The target is a bleomycin resistance family protein from Bacteria candidate phyla.

Target sequence: MTKLTGITTELMVDDMEKSIDFYREVLGFKIILSEPKSDPFFVILQNGKVDLMLYQRKQFAEEIPSFKKIPVGGSIALYIGVENITSFFDDIKSKVKIIQPLHKTGYGSVEFSCEDYNGYLLMFHEGN

Starting nanobody, numbered sequentially along the chain: EVQLVESGGGLVQAGGSLRLSCVASGITSGLDLAAWYRQPPGNERDWVATIYKTRTSYADSVKGRFTVSRDNAKNTLYLQMNSLEPEDTATYYCWDLVLGIWGQGTLVTVSS

Backbone model:
């Protein structure tokens, strides 16, 4: 039986500059690849062990034509582990659209959620 | 079973060169989207270089001196390090972004 070996998230974006600004300025990500180096249509971002690829719609749709019609922000959620979630929430809550405020789940975690610039749901969690 | 193994580290005098290798084993294709990091003694890991397809990116501190490359047939990532300086002393790690795994590291010591 075939074994899957890993996954990396690639998000389609409409405004690359504003998308990069959100992840860098609000969530502390760093750019570790830009293509091209200025005015990129593709970037790889990293914060700790979390990697994200952002791909501008125009170029993404040239590879995958059905993406021309799909709105950004789709029916997905990124479930992201974070250290010191209460402090992190306090640092960013005024800078983002909060969807679920900081709360304890049934067993074992504290969570909150917000939207990124494109409407992708980011669900942050820290376990007990 | 899947692992990344770095090699090629050692002691070198300032101005010298080393080539590091990172071999992905236990998988038929790896290191397609990969990076080199380094951890200087007593410090956090710092990003060094990234490769994806034919694209490369470098930290400012190594630009022009280091070159990242990949041999798809050997499932191997390389870091060619030239004009080495004592500040380059660190344990060097490869990172596979798709697999989400680190190698064990290889120590590079640059003496003056």
């Amino acid at each position: 039986m075939t074994k899957l070996t890993g996954i990396t998230t690639e998000l389609m974006v409409d405004d690359m500059e504003k998308s990069i600004d959100f992840y860098r300025e609000v969530l502390g990500f760093k750019i570790i690849l830009s293509e091209p180096k200025s005015d990129p249509f593709f970037v790889i971002l990293q914060n700790g062990k979390v990697d994200l690829m952002l791909y501008q719609r125009k170029q993404f749709a040239e590879e995958i034509p059905s993406f021309k019609k799909i709105p950004v922000g789709g029916s997905i959620a990124l479930y992201i582990g974070v250290e010191n979630i209460t402090s992190f929430f306090d640092d960013i809550k005024s800078k983002v659209k909060i969807i679920q405020p900081l709360h304890k789940t049934g067993y074992g975690s504290v969570e909150f959620s917000c939207e990124d610039y494109n409407g992708y749901l980011l669900m942050f969690h820290e376990g007990n | 079973e899947v692992q990344l193994v770095e090699s090629g580290g050692g002691l070198v005098q300032a101005g010298g060169s080393l080539r590091l290798s990172c071999v992905a084993s236990g998988i038929t294709s790896g290191l397609d989207l990969a990076a080199w990091y380094r951890q200087p003694p007593g410090n956090e890991r710092d990003w060094v270089a990234t490769i994806y397809k034919t694209r490369t990116s470098y930290a400012d501190s190594v630009k022009g001196r280091f070159t990242v490359s990949r041999d798809n047939a050997k499932n191997t990532l390389y870091l060619q390090m030239n004009s080495l300086e004592p500040e380059d002393t660190a344990t060097y790690y490869c990172w596979d972004l798709v697999l989400g795994i680190w190698g064990q590291g290889t120590l590079v010591t640059v003496s003056s």

All structures and binding effects here are predictions and may be mistaken.

Round 1 puts lysine in place of Gly100 in the binder's CDR3, and predicted binding is improved. Glycine has no lasting contact with the target, whereas lysine forms a salt bridge with target Asp51, the likely source of the gain. Binder Ser57 also picks up a hydrogen bond to the backbone of target Ser34, and binder Trp95 meets target Lys49. This becomes the baseline.

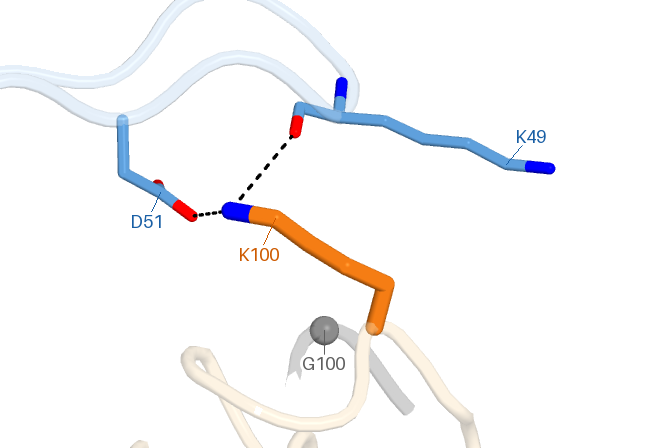
Lysine (orange) in place of Gly100 (gray), with target Lys49 and Asp51 in blue. Throughout, dashed lines are the polar contacts of just the one model drawn; the discussion ignores those that don't recur across predictions.

Round 2 tries asparagine in place of Arg55 in CDR2, and computed binding goes down. Arginine lies against target Leu33 and Glu35. The variant cannot be placed reliably, but asparagine is plausibly too short and polar to cover that surface.

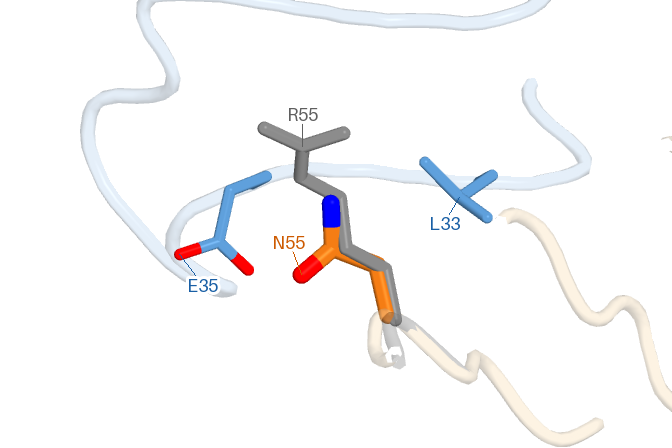
Asparagine in place of Arg55, with target Leu33 and Glu35.

Round 3 combines arginine in place of the binder's Leu33, in CDR1, with asparagine in place of Arg55. Predicted binding is far weaker, with no dependable binding mode. Since Asn55 alone costs less, Arg33 appears to add harm, perhaps by bringing a charge to where leucine touched the hydrophobic target Ile44.

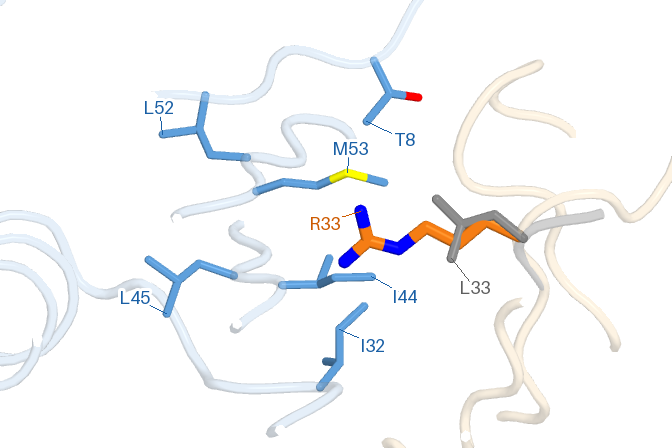
Arginine in place of binder Leu33, overlaid on the baseline pose, with target Thr8, Ile44 and Met53.

In round 4, asparagine in place of Leu97 in CDR3 is predicted to be deleterious. Leucine rests against target Ile32 and Asp51. The new arrangement is uncertain, but a polar amide is probably a poor partner for that isoleucine.

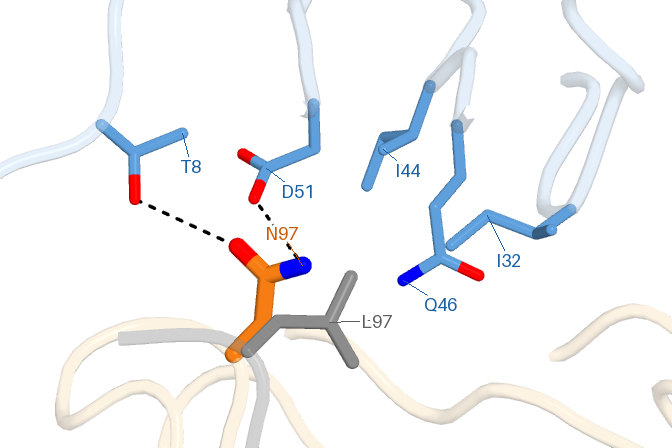
Asparagine in place of Leu97, with target Ile32, Ile44 and Asp51.

Round 5 introduces arginine in place of Ser57 in CDR2 and aspartate in place of Leu99 in CDR3. Computed binding drops sharply, and the model finds no convincing complex. Serine fits against target Leu33 while bonding to the target backbone, and leucine touches target Thr5. Bulk at the first site or charge at the second could be responsible.

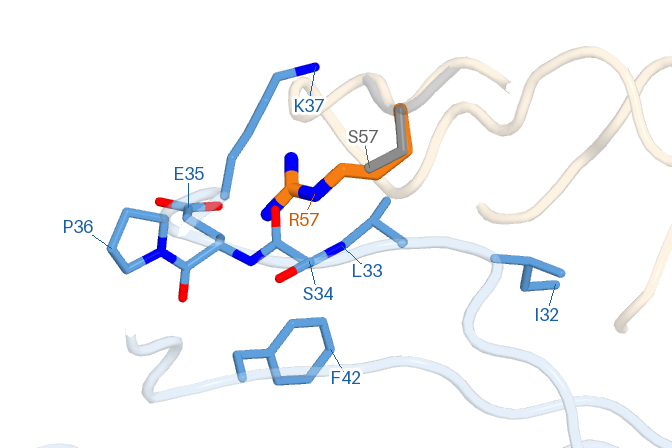
Arginine in place of Ser57, overlaid on the baseline pose, with target Leu33, Ser34 and Lys37.

With tyrosine in place of Leu97, round 6 gives a much poorer predicted binder. Its contacts cannot be assigned, but the ring may be too large for the space by target Ile32 and Asp51. Together with round 4, this suggests that both size and hydrophobicity matter here.

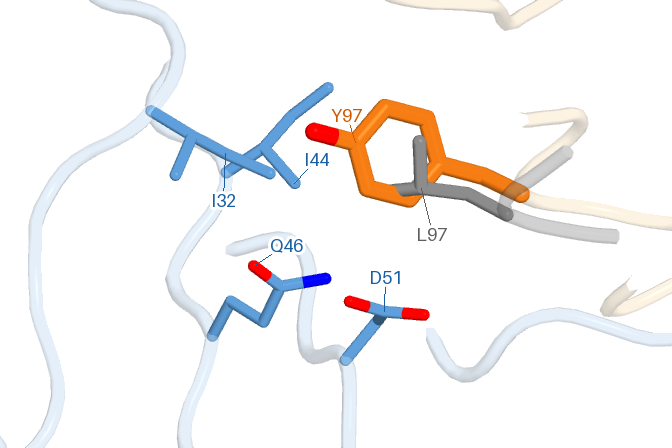
Tyrosine in place of Leu97, with target Ile32, Ile44, Gln46 and Asp51.

Round 7 puts isoleucine in place of Val98 in CDR3, and predicted binding is essentially unchanged. Both side chains sit against target Gly6, so the extra carbon seems to add nothing. The baseline keeps valine.

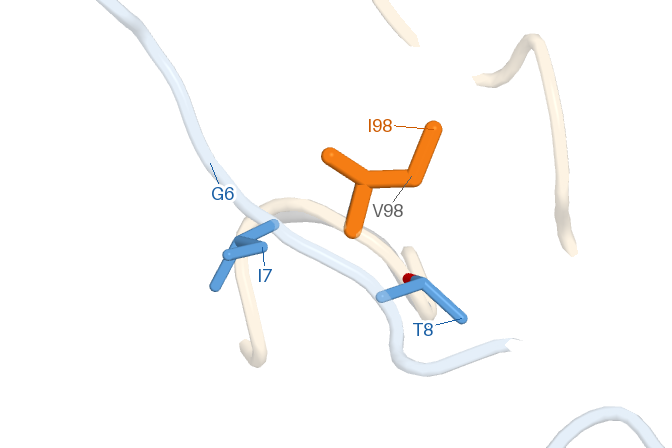
Isoleucine in place of Val98, with target Gly6, Ile7 and Thr8.

Threonine in place of Leu99, in round 8, is predicted to be about neutral. Threonine keeps the contact with target Thr5, although binder Ile27 loses its own contact there. A large hydrophobic residue seems unnecessary at this position. The mutation is not carried forward.

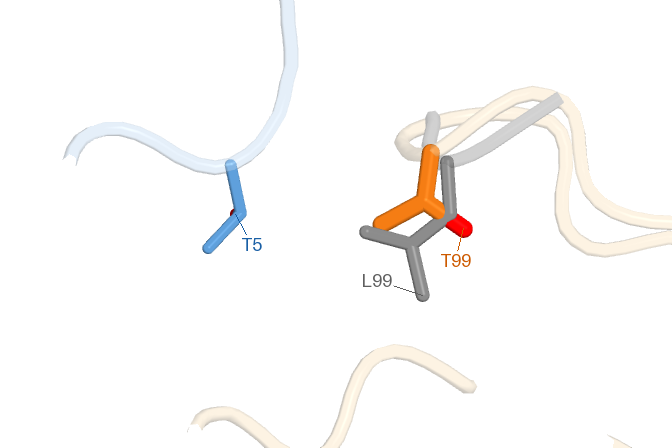
Threonine in place of Leu99, with target Thr5.

Round 9 tests threonine in place of Tyr52 in CDR2, and predicted binding is greatly reduced. Tyrosine covers a hydrophobic patch made of target Phe42, Ile44 and Met53. The variant has no trustworthy placement, and threonine is probably too small to span that patch.

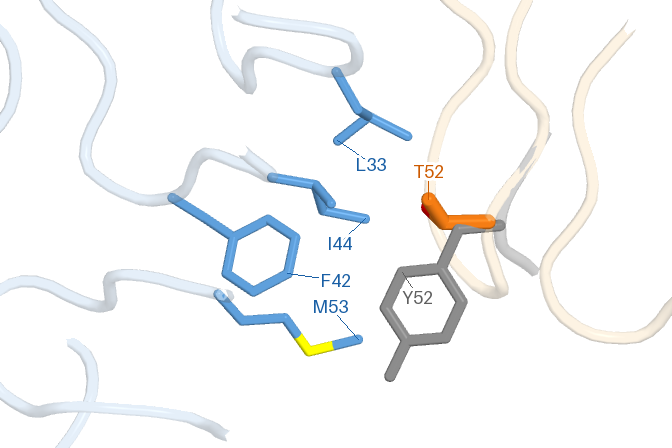
Threonine in place of Tyr52, overlaid on the baseline pose, with target Phe42, Ile44 and Met53.

In round 10, isoleucine in place of Thr50 in CDR2 weakens predicted binding. Threonine touches target Leu33 and hydrogen bonds to the backbone of target Ile32. Isoleucine touches both but has no hydroxyl to make the bond. Binder Ser57 also loses its backbone bond, while binder Leu33 and Trp95 part from target Ile44 and Lys49, respectively. The hydroxyl may therefore help seat the wider interface.

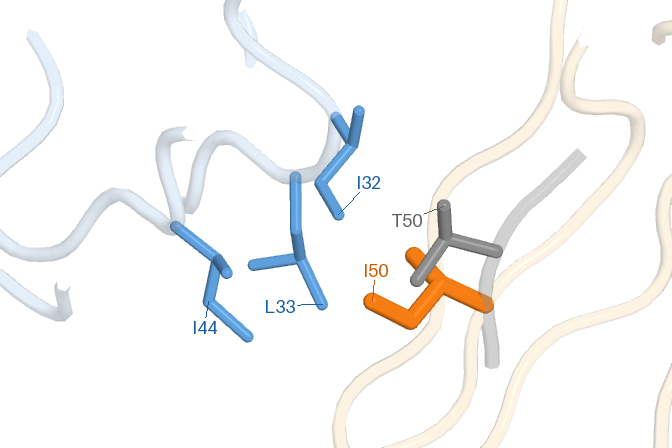
Isoleucine in place of Thr50, with target Ile32, Leu33 and Ile44.

Round 11 has phenylalanine in place of Leu99, and computed binding goes down. The ring still meets target Thr5, while binder Ile27 no longer does. Threonine gave the same pattern without a penalty, so the contacts do not explain this result.

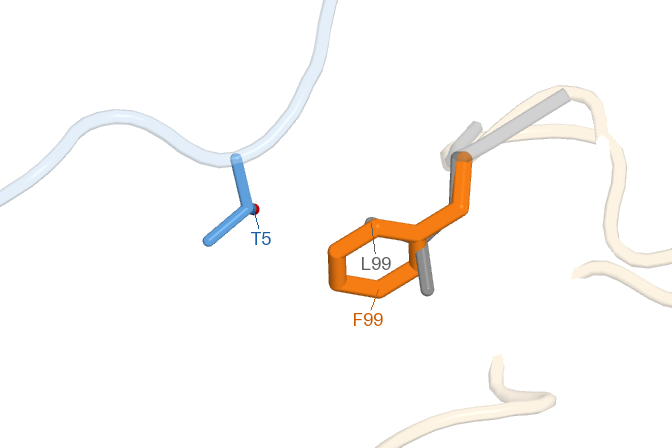
Phenylalanine in place of Leu99, with target Thr5.

Round 12 pairs methionine in place of Leu97 with arginine in place of Lys100. Predicted binding is much weaker, and the geometry of the complex is unresolved. Both mutations look conservative, yet both alter residues that meet target Asp51. Either could disturb the local fit or the salt bridge, and their effects cannot be separated.

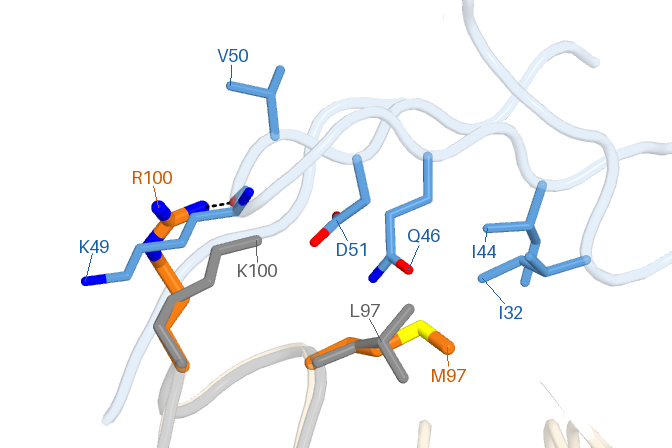
Methionine in place of Leu97 and arginine in place of Lys100, with target Ile32, Lys49 and Asp51.

Valine in place of Thr50 and threonine in place of Ser57 make the round 13 design a far poorer predicted binder. Both original residues hydrogen bond to the target backbone, on either side of target Leu33. Valine lacks the hydroxyl, and threonine's extra methyl might crowd the other bond, though no reliable structure is available to check this.

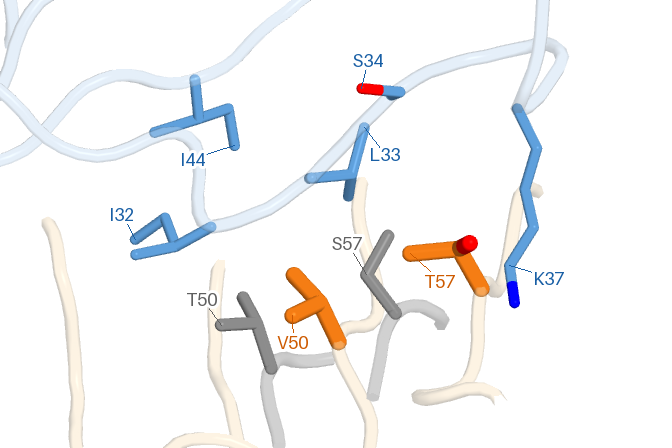
Valine in place of Thr50 and threonine in place of Ser57, with target Ile32, Leu33 and Ser34.

Round 14 puts valine in place of Tyr52, and computed binding falls steeply, leaving the binder's position unclear. Valine is nonpolar but fares much like threonine. Covering target Phe42, Ile44 and Met53 seems to require the reach or flat face of the ring.

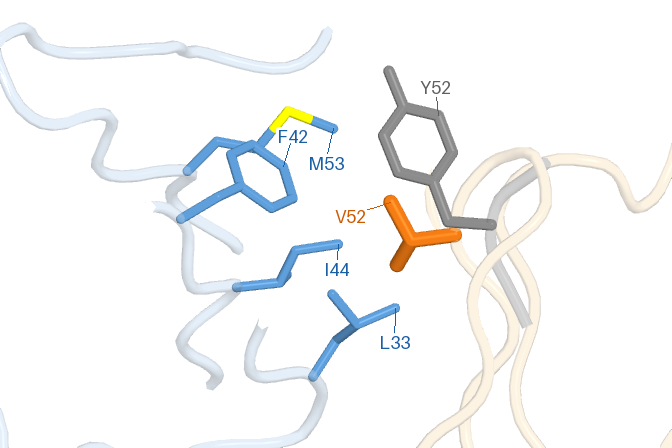
Valine in place of Tyr52, overlaid on the baseline pose, with target Phe42, Ile44 and Met53.

Round 15 brings asparagine in place of Asp32 in CDR1 and asparagine in place of Val98. Predicted binding is stronger. Asn98 stays against target Gly6 and adds a hydrogen bond to target Thr8, which valine and isoleucine side chains cannot offer. Binder Leu33 shifts from target Ile44 to Thr8, and binder Trp95 leaves target Lys49. The new bond is a plausible cause, since binder residue 32 has no persistent contact in either form, but removing its charge could also contribute. Both mutations enter the baseline.

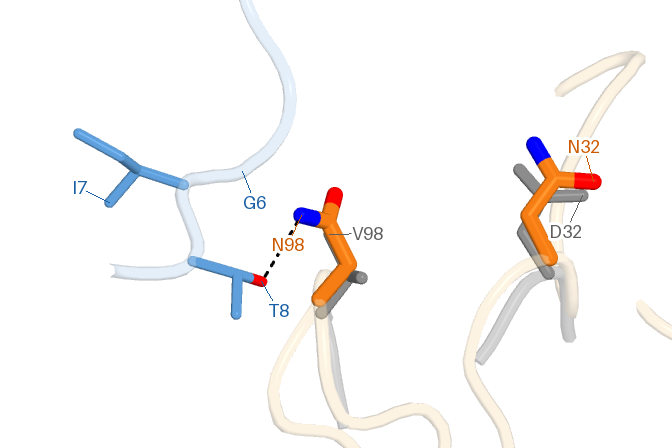
Asparagine in place of both Asp32 and Val98, with target Gly6, Ile7 and Thr8.

In round 16, aspartate in place of Thr50 is predicted to be strongly deleterious, and no credible complex emerges. A charged aspartate cannot donate a hydrogen bond to the backbone of target Ile32 as threonine can, and it would probably be costly to bury beside target Leu33.

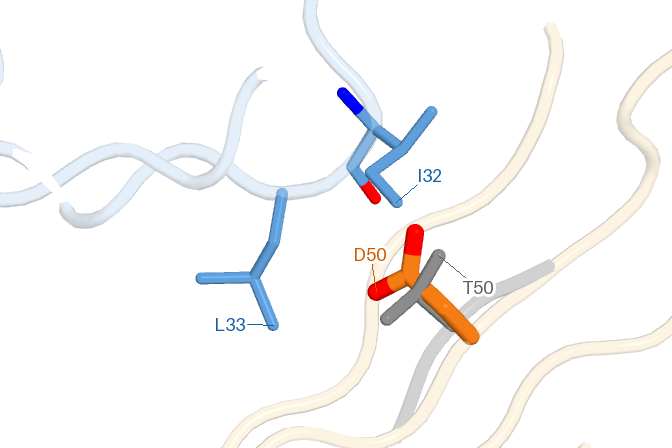
Aspartate in place of Thr50, overlaid on the baseline pose, with target Ile32 and Leu33.

Round 17 tries methionine in place of Ser57 with histidine in place of Asn98, and predicted binding is greatly reduced. The original residues hydrogen bond to target Ser34 and Thr8, respectively. Larger side chains might spoil either site, but the modelled arrangement is uncertain and neither mutation is tested alone.

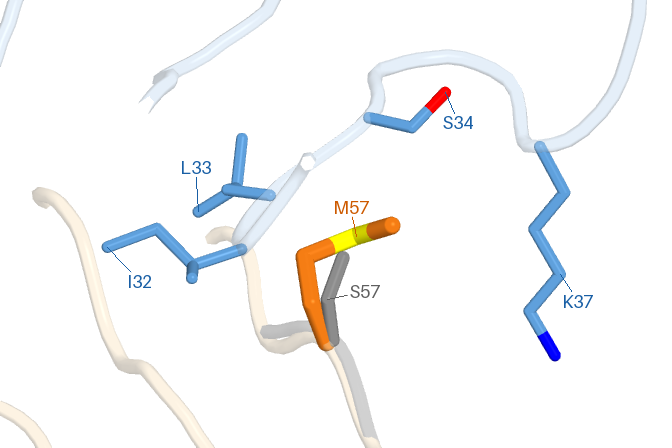
Methionine in place of Ser57, overlaid on the baseline pose, with target Leu33, Ser34 and Lys37.

Round 18 puts methionine in place of Arg55, and computed binding goes up. In the current baseline arginine touches target Leu33, Glu35 and Phe42, and methionine keeps the same partners. Given the loss with asparagine, this site seems to reward a long nonpolar chain, with no need for positive charge despite the nearby glutamate. The mutation is kept.

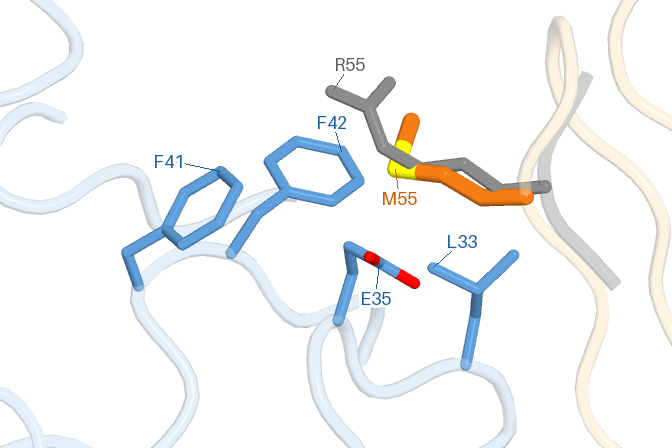
Methionine in place of Arg55, with target Leu33, Glu35 and Phe42.

The best design overall carries Asn32, Met55, Asn98 and Lys100. It is a far better predicted binder than the starting nanobody, and its interface is modelled with confidence.

Final sequence: EVQLVESGGGLVQAGGSLRLSCVASGITSGLNLAAWYRQPPGNERDWVATIYKTMTSYADSVKGRFTVSRDNAKNTLYLQMNSLEPEDTATYYCWDLNLKIWGQGTLVTVSS

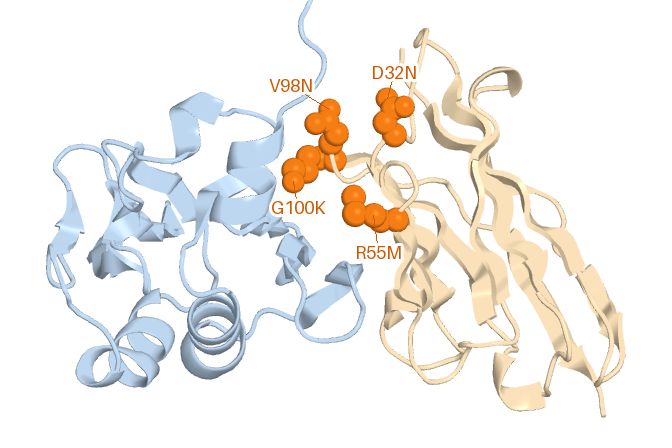
The final complex, with the target in pale blue, the binder in pale orange and the mutated side chains as orange spheres.

Against this target, the predictions favor a CDR2 that combines hydrophobic coverage with hydrogen bonds to the backbone. Binder Tyr52 spreads its ring over target Phe42, Ile44 and Met53, and Met55 lays a long nonpolar chain along target Leu33 and Phe42. The binder's small hydroxyl residues, Thr50 and Ser57, bond to the target backbone at Ile32 and Ser34, although Ser57 is only ever changed alongside another residue.

In CDR3, they favor leucine at 97, lysine at 100 to pair with target Asp51, and asparagine at 98 to reach target Thr8, the last tested together with binder Asn32. Binder position 99 accepts leucine or threonine but does less well with phenylalanine. The predictions argue against shrinking binder Tyr52, removing the hydroxyl at 50, putting an amide or a ring at 97, using a short polar residue at 55 and, less directly, placing arginine at binder position 33.